The target is a DNA-binding helix-turn-helix protein from Streptococcus parauberis.

Target sequence: MSKFSTRLKELRKEKKITQQDLGNAIGVSRVTITKWEKEYIEPNISQITDLAIFFDVSIDYLTGKTDLDYSKLNAESVLKMPQEEREKFIRQIIDHILLTIQVSKQKGVSETEIERILVKNGIEKEIIETLLNQL

Starting nanobody, numbered sequentially rather than by an antibody scheme: QVQLQESGGGLVQPGGSLRLSCAASGFIFILAPMRWYRQAPGEEREFVAFIEPLFGATNYADSVKGRFTISRDNGKNTLYLQMNSLKPEDTAVYFCVATLYSGEESWGQGTQVTVSS

Modelled complex:
Amino acid sequence: MSKFSTRLKELRKEKKITQQDLGNAIGVSRVTITKWEKEYIEPNISQITDLAIFFDVSIDYLTGKTDLDYSKLNAESVLKMPQEEREKFIRQIIDHILLTIQVSKQKGVSETEIERILVKNGIEKEIIETLLNQL
Amino acid sequence: QVQLQESGGGLVQPGGSLRLSCAASGFIFILAPMRWYRQAPGEEREFVAFIEPLFGATNYADSVKGRFTISRDNGKNTLYLQMNSLKPEDTAVYFCVATLYSGEESWGQGTQVTVSS
Repeated sequence: MSKFSTRLKELRKEKKITQQDLGNAIGVSRVTITKWEKEYIEPNISQITDLAIFFDVSIDYLTGKTDLDYSKLNAESVLKMPQEEREKFIRQIIDHILLTIQVSKQKGVSETEIERILVKNGIEKEIIETLLNQL
Repeated sequence: QVQLQESGGGLVQPGGSLRLSCAASGFIFILAPMRWYRQAPGEEREFVAFIEPLFGATNYADSVKGRFTISRDNGKNTLYLQMNSLKPEDTAVYFCVATLYSGEESWGQGTQVTVSS
């Protein structure tokens, strides 16, 4: 079982939604979700991006490139990293925030809903408001 | 246009204190790594202090640790350097430096700090 398939199932269960609920949320069938979780097929880049946004995690976390779940990290853990590693991690967080905003706007999601999604996963409201006003 | 405007420099006696400010505009300040550098006459520029975006981790040159404090106010788009226990060797032009999202560094014009009896 790939890390993607394992993580997809874990994220879905943590959010307490069914495969049907997830399929409805991202525009694929329940069968497609089952096949992803059983590693029978792979999602395309657009679908991986949609999943990462829905779960508010980085693509790197979702695909298993990292074990760091940005939505679960607290400032204390991040501040303990070596500086060079922390700088790269911070850049990944910034990239995730900017990608989430870009894709959500393309899908017509309101700025209020974008803000709520990002705040729910630990991004400070001031940061989000600043970015939305400048983008 | 990216603009970084330093202020707060001046003449101070050894053991004194100064607080430098850097007003920033033209980029997303809250996401930018920010640094202070300094340059004494005839010398190469020298790293002084660094503050990360988001979580605010700081790093200092050994020569200023315990005496200088970098901070930022994201609501005012302003970077600060509190300089205590100043020594003659701290005499320099101090520069505010931003790392933009593109990776490009943008520099202010600098503010003169002179520590002399």

Every structure and binding outcome described here is a computational prediction, not a measurement.

## Variant 1

Q: What happens if the binder's Ile28 changes to Thr in CDR1, with Leu54 to Tyr and Phe55 to Ile in CDR2?

A: Predicted binding is weaker, so the starting sequence remains the working design. The larger Tyr54 reaches target Ile97 and Ile123 but leaves Ile90, while Ile55 gains target Leu79 and loses Ala75 and Ile93. Position 28 still only grazes the target. No single change can be blamed.

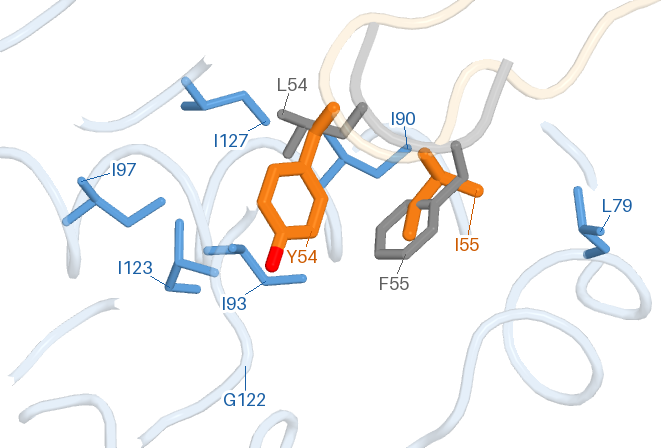
Leu54 to Tyr and Phe55 to Ile near target Leu79, Ile90, Ile93 and Ile97, with old side chains gray, new ones orange and target residues blue. Only one of the repeated predictions is pictured each time, with dashes for its possible hydrogen bonds; the text goes by what most predictions agree on, which may be fewer bonds.

## Variant 2

Q: How does Ala57 to Tyr in CDR2 fare?

A: It ranks worse. Ala57 rests against target Arg86, whereas the variant cannot be placed reliably. The ring may be hard to accommodate in this version of the loop.

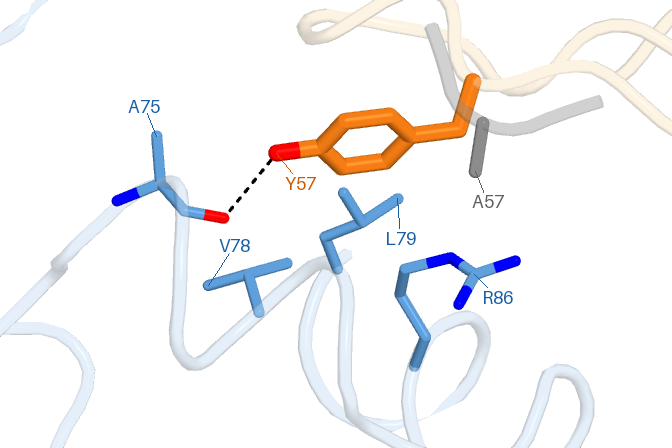
Ala57 to Tyr beside target Val78, Leu79 and Arg86.

## Variant 3

Q: What does reversing a CDR1 charge, Arg35 to Asp, do?

A: It is predicted to weaken binding greatly, leaving no dependable model of the complex. Arg35 has no consistent target contact, so the cause is unclear, though Asp might repel target Glu87.

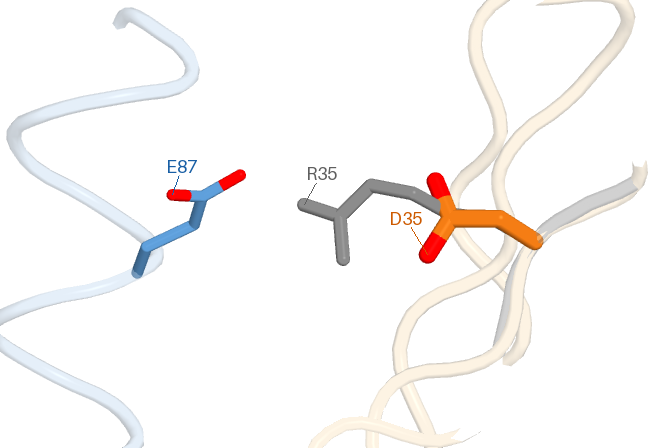
Arg35 to Asp, overlaid on the earlier pose, near target Glu87.

## Variant 4

Q: And Asn59 to Leu in CDR2?

A: The variant ranks far worse. Asn59 only brushes target Gln83, yet with Leu the binder's placement becomes uncertain. This spot may need a side chain that can hydrogen bond.

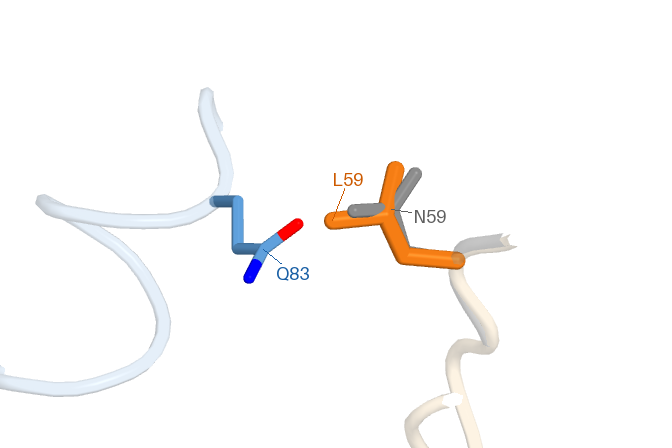
Asn59 to Leu, overlaid on the earlier pose, near target Gln83.

## Variant 5

Q: What follows from Ile28 to Ser in CDR1?

A: Predicted binding is much weaker, with no clear binding arrangement. Ile28 merely skims target Leu131 and Gln134, so its contacts do not explain so large a loss.

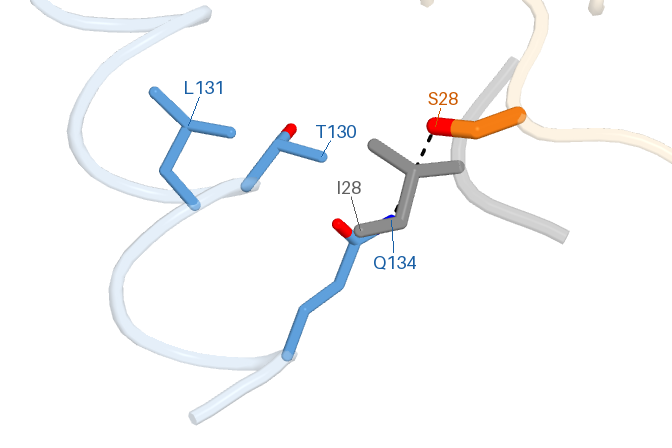
Ile28 to Ser near target Thr130, Leu131 and Gln134.

## Variant 6

Q: How does the design respond to Glu52 to Thr in CDR2?

A: It ranks far worse. Glu52 forms a salt bridge with target Arg86 and lies against Ile90, although it is close to the like-charged Glu87. Neutral Thr cannot form that bridge, which may be why no convincing complex emerges.

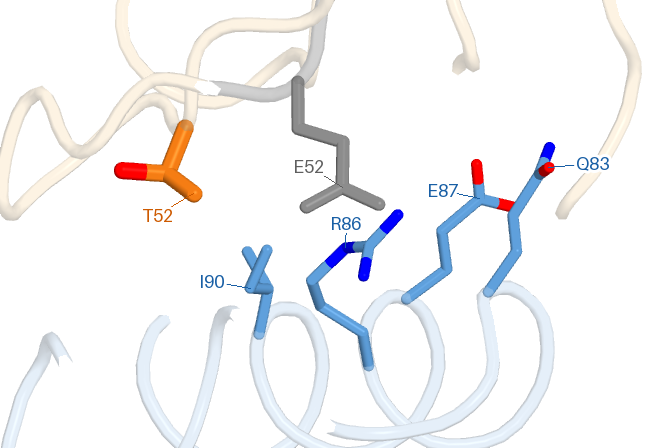
Glu52 to Thr near target Arg86, Glu87 and Ile90.

## Variant 7

Q: What is the effect of Leu31 to Ser in CDR1?

A: The change is predicted to weaken binding sharply. Leu31 covers target Ile94 and Leu131, a hydrophobic surface that small, polar Ser probably cannot bury. The variant's position on the target is unresolved.

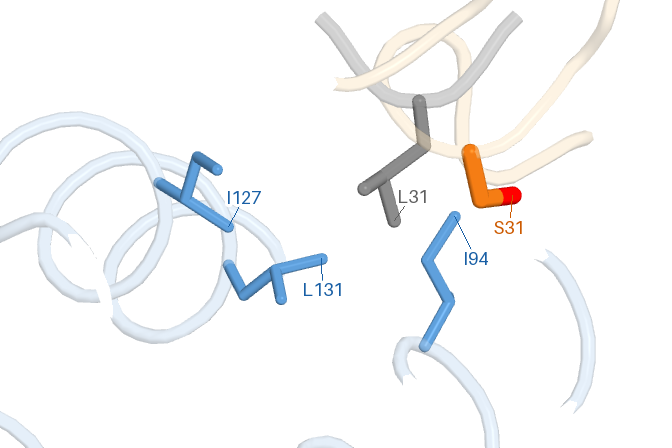
Leu31 to Ser near target Ile94, Ile127 and Leu131.

## Variant 8

Q: What if Ile28 to Pro, Leu31 to Ile and Leu54 to Ser come together?

A: Predicted binding is much weaker, and the modelled placement is unreliable. Ser54 removes a hydrophobic side chain from target Ile90, Ile93 and Ile127, and Pro28 may constrain CDR1, but the effects cannot be separated here.

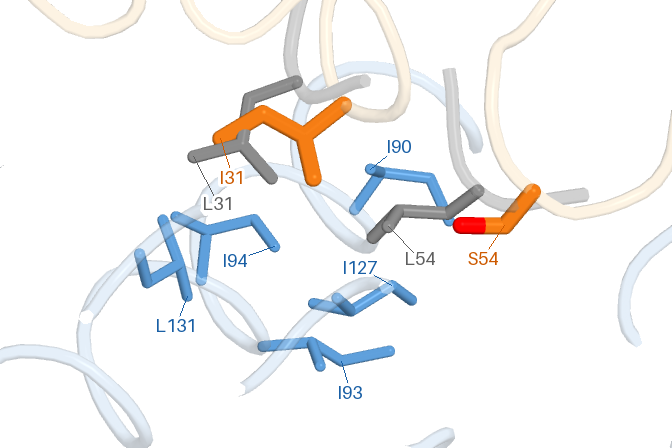
Leu31 to Ile and Leu54 to Ser near target Ile90, Ile93, Ile94 and Ile127.

## Variant 9

Q: What does Leu31 to Ile do alone?

A: It ranks better and enters the working design. Ile meets the same target residues as Leu, Ile94 and Leu131, so the gain may reflect a subtle difference in shape. The loss in variant 8 therefore probably involves its other changes.

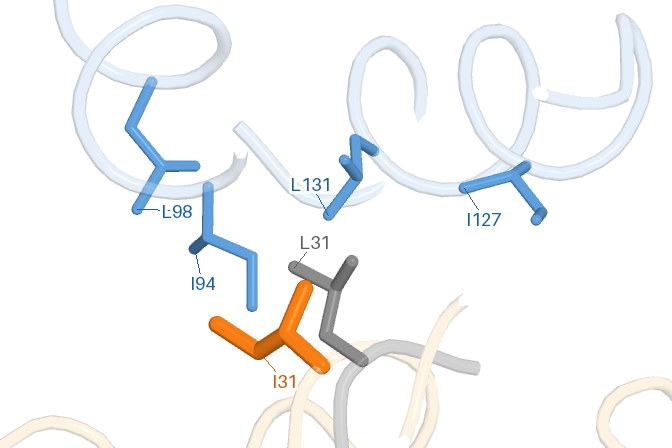
Leu31 to Ile near target Ile94, Leu98 and Leu131.

## Variant 10

Q: How do Ile28 to Thr, Glu52 to Asp and Ala57 to Tyr fare together?

A: Predicted binding is stronger, and all three are carried forward. The shorter Asp52 keeps the salt bridge to target Arg86 and no longer crowds Glu87, plausibly easing repulsion. Tyr57 retains target Arg86 and extends to Val78 and Leu79.

Thr28 remains peripheral, but the backbones of binder Phe29 and Ile30 now hydrogen bond to target Gln134, while binder Ile31 and Leu54 give up some hydrophobic contact. No change earns sole credit, and since Tyr57 ranks worse in variant 2, its value seems to depend on its surroundings.

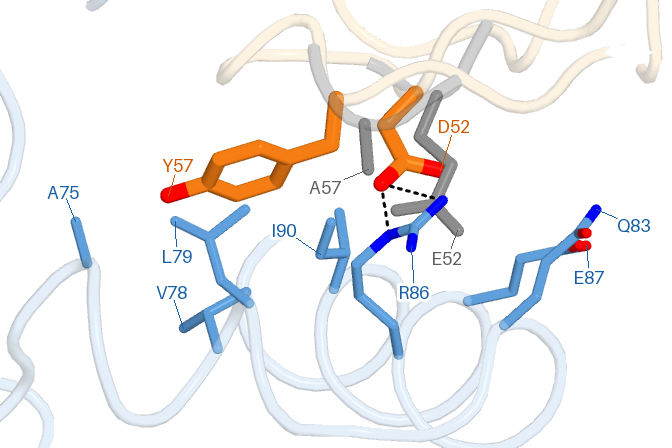
Glu52 to Asp and Ala57 to Tyr near target Val78, Leu79, Arg86 and Glu87.

## Variant 11

Q: What comes of Asn59 to Trp?

A: It ranks far worse. In the working design, Asn59 now hydrogen bonds to target Gln83 and Arg86. Trp still touches Gln83 but loses those bonds, and CDR1 loses its backbone bonds to target Gln134. As with Leu59, the result suggests that a compact polar side chain suits this position.

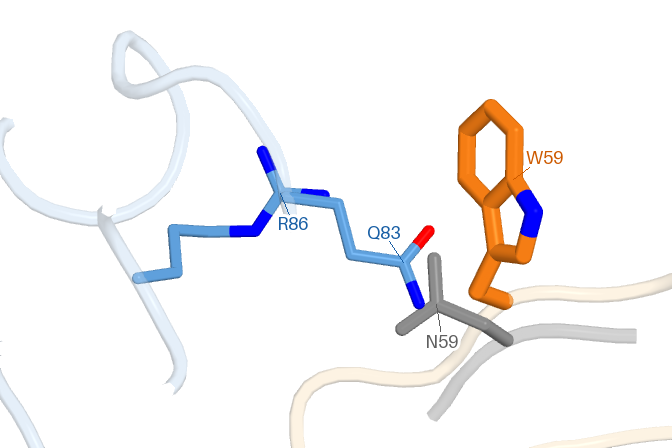
Asn59 to Trp beside target Gln83 and Arg86.

## Variant 12

Q: What about one change in each CDR: Ile30 to Leu, Pro53 to Thr and Tyr101 to Phe?

A: The set is predicted to weaken binding greatly, and gives no trustworthy complex. In the working design, Ile30 lies along target Ile127, Thr130, Leu131 and Gln134, Pro53 meets target Ile90 and Ile94, and Tyr101 hydrogen bonds to target Asp95. Disturbing any of these could contribute.

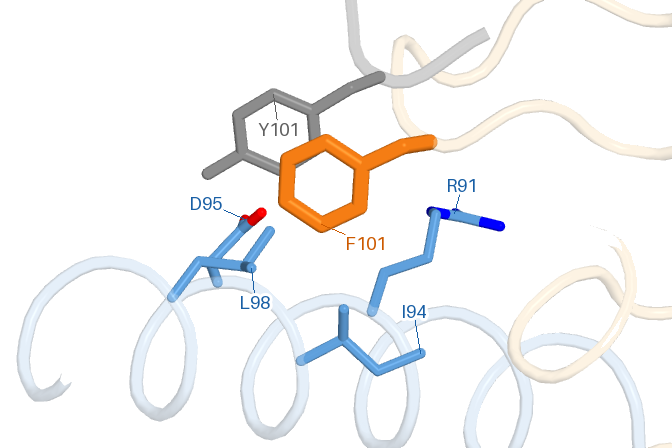
Tyr101 to Phe near target Arg91, Ile94, Asp95 and Leu98.

## Variant 13

Q: What happens with Ile31 to Leu and Pro33 to Ala in CDR1, plus Leu54 to Met?

A: The combination is predicted to strengthen binding and becomes the working design. Where Leu54 touches only target Ile94, the longer, flexible Met also reaches Ile127 and Leu131. Leu31 shifts from target Ile94 to Leu98 and Leu131, and position 33 has no lasting contact either way.

Fuller coverage of the hydrophobic helices may explain the gain, despite the loss of a salt bridge that binder Arg35 has by now formed with target Glu87. The individual contributions are unknown.

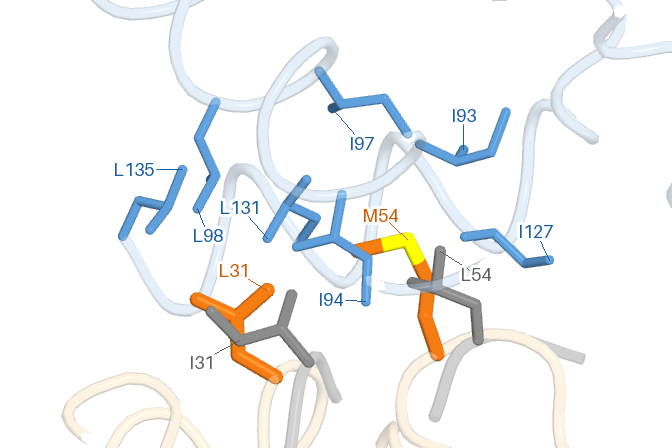
Leu54 to Met and Ile31 to Leu near target Ile94, Leu98, Ile127 and Leu131.

## Variant 14

Q: What does Tyr101 to Phe in CDR3 do alone?

A: Predicted binding is much weaker, and the binder has no well-defined placement. Tyr101 lies against target Arg91, Ile94 and Leu98 and hydrogen bonds to Asp95. Phe lacks only the hydroxyl, which points to that bond as an anchor.

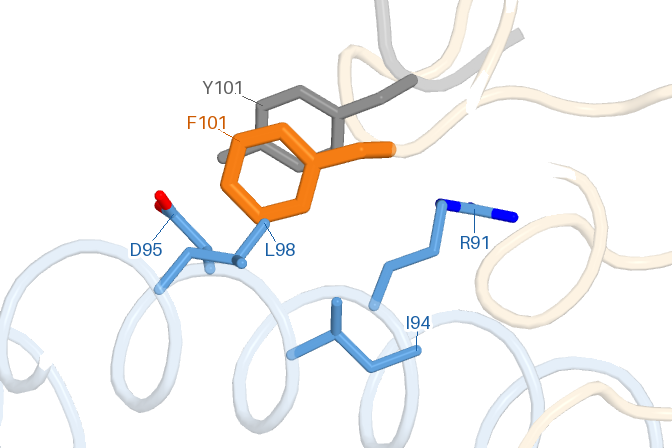
Tyr101 to Phe beside target Arg91, Asp95 and Leu98.

## Variant 15

Q: How does Arg35 to Leu fare?

A: It ranks far worse, with an uncertain binding arrangement. Arg35 now only grazes target Glu87. Since both Asp and Leu do badly, its positive charge or its support of the binder's own structure may matter.

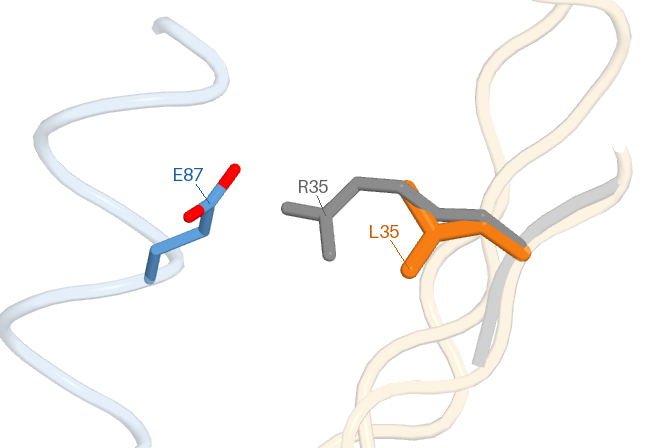
Arg35 to Leu, overlaid on the earlier pose, near target Glu87.

## Variant 16

Q: And Tyr57 to Ser?

A: This is predicted to weaken binding markedly. Tyr57 spans target Val78, Arg86 and Ile90 and hydrogen bonds to the backbone of Leu73. Ser keeps only the Arg86 contact: it has a hydroxyl too, but apparently lacks the ring's reach and surface.

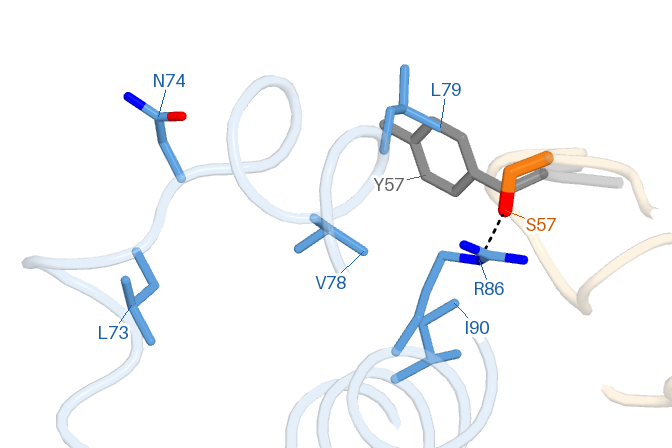
Tyr57 to Ser near target Leu73, Val78, Arg86 and Ile90.

## Variant 17

Q: What results from Ile30 to Phe, Leu31 to Glu and Tyr101 to Ala?

A: The variant ranks far worse and cannot be positioned with confidence. Phe30 adds bulk near target Thr130, Glu31 brings charge toward target Leu98 and Leu131, and Ala101 removes both ring and hydroxyl. Each is a plausible cause.

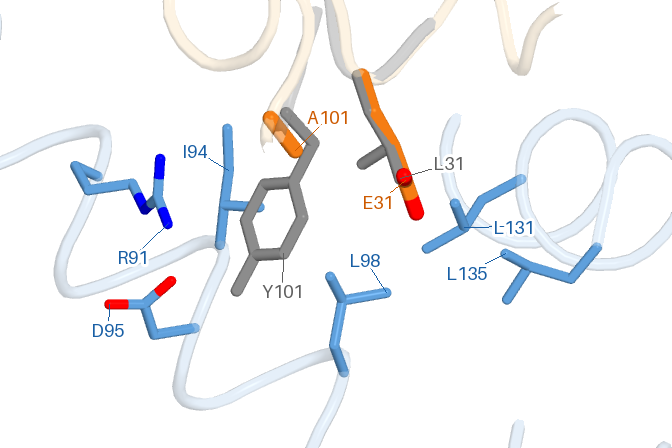
Tyr101 to Ala and Leu31 to Glu, overlaid on the earlier pose, near target Asp95, Leu98 and Leu131.

## Variant 18

Q: What is the effect of Asp52 to Met?

A: Predicted binding is much weaker, with no reliable complex. Met might still cover target Ile90, but it cannot replace the salt bridge to Arg86. Together with Thr52, this suggests that the negative charge is needed.

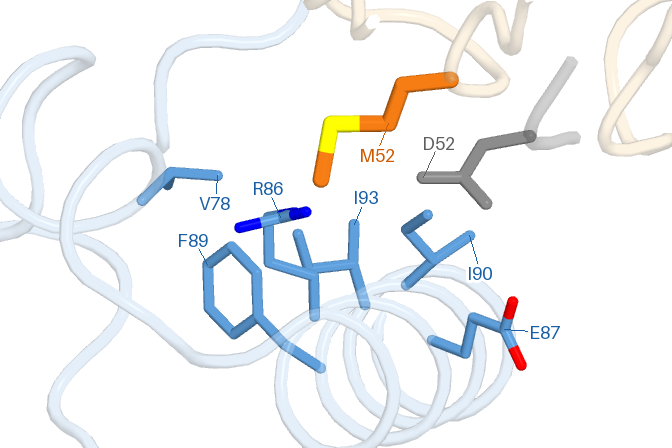
Asp52 to Met near target Arg86, Glu87 and Ile90.

## What the target wants

The best design is variant 13, which ranks far better than the start and has a confidently predicted interface. It carries Ile28 to Thr, Pro33 to Ala, Glu52 to Asp, Leu54 to Met and Ala57 to Tyr, with position 31 back at Leu.

Final sequence: QVQLQESGGGLVQPGGSLRLSCAASGFTFILAAMRWYRQAPGEEREFVAFIDPMFGYTNYADSVKGRFTISRDNGKNTLYLQMNSLKPEDTAVYFCVATLYSGEESWGQGTQVTVSS

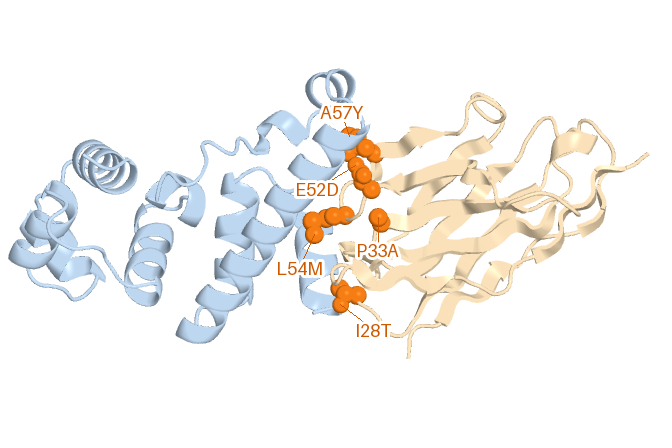
The final complex, with the target pale blue, the binder pale orange and side chains that differ from the start as orange spheres.

The predictions favor a hydrophobic centre, with binder Ile30, Leu or Ile at 31, Pro53, Met54 and Phe55 covering the target's helical surface around Ile90, Ile94, Ile127 and Leu131. In the final loop setting, binder Tyr57 extends that cover to target Val78 and bonds to the Leu73 backbone.

Around this centre they favor specific polar partners: an acid at binder position 52 for target Arg86, Asn59 for target Gln83 and Arg86, Tyr101 for target Asp95, and a CDR1 backbone able to bond to target Gln134. They also favor keeping binder Arg35 despite its slight contact.

The binder changes they disfavor are a neutral residue at 52, Ser at 28 or 31, bulky hydrophobic residues at 59, shrinking Tyr57 once it is established, and removing the hydroxyl of Tyr101.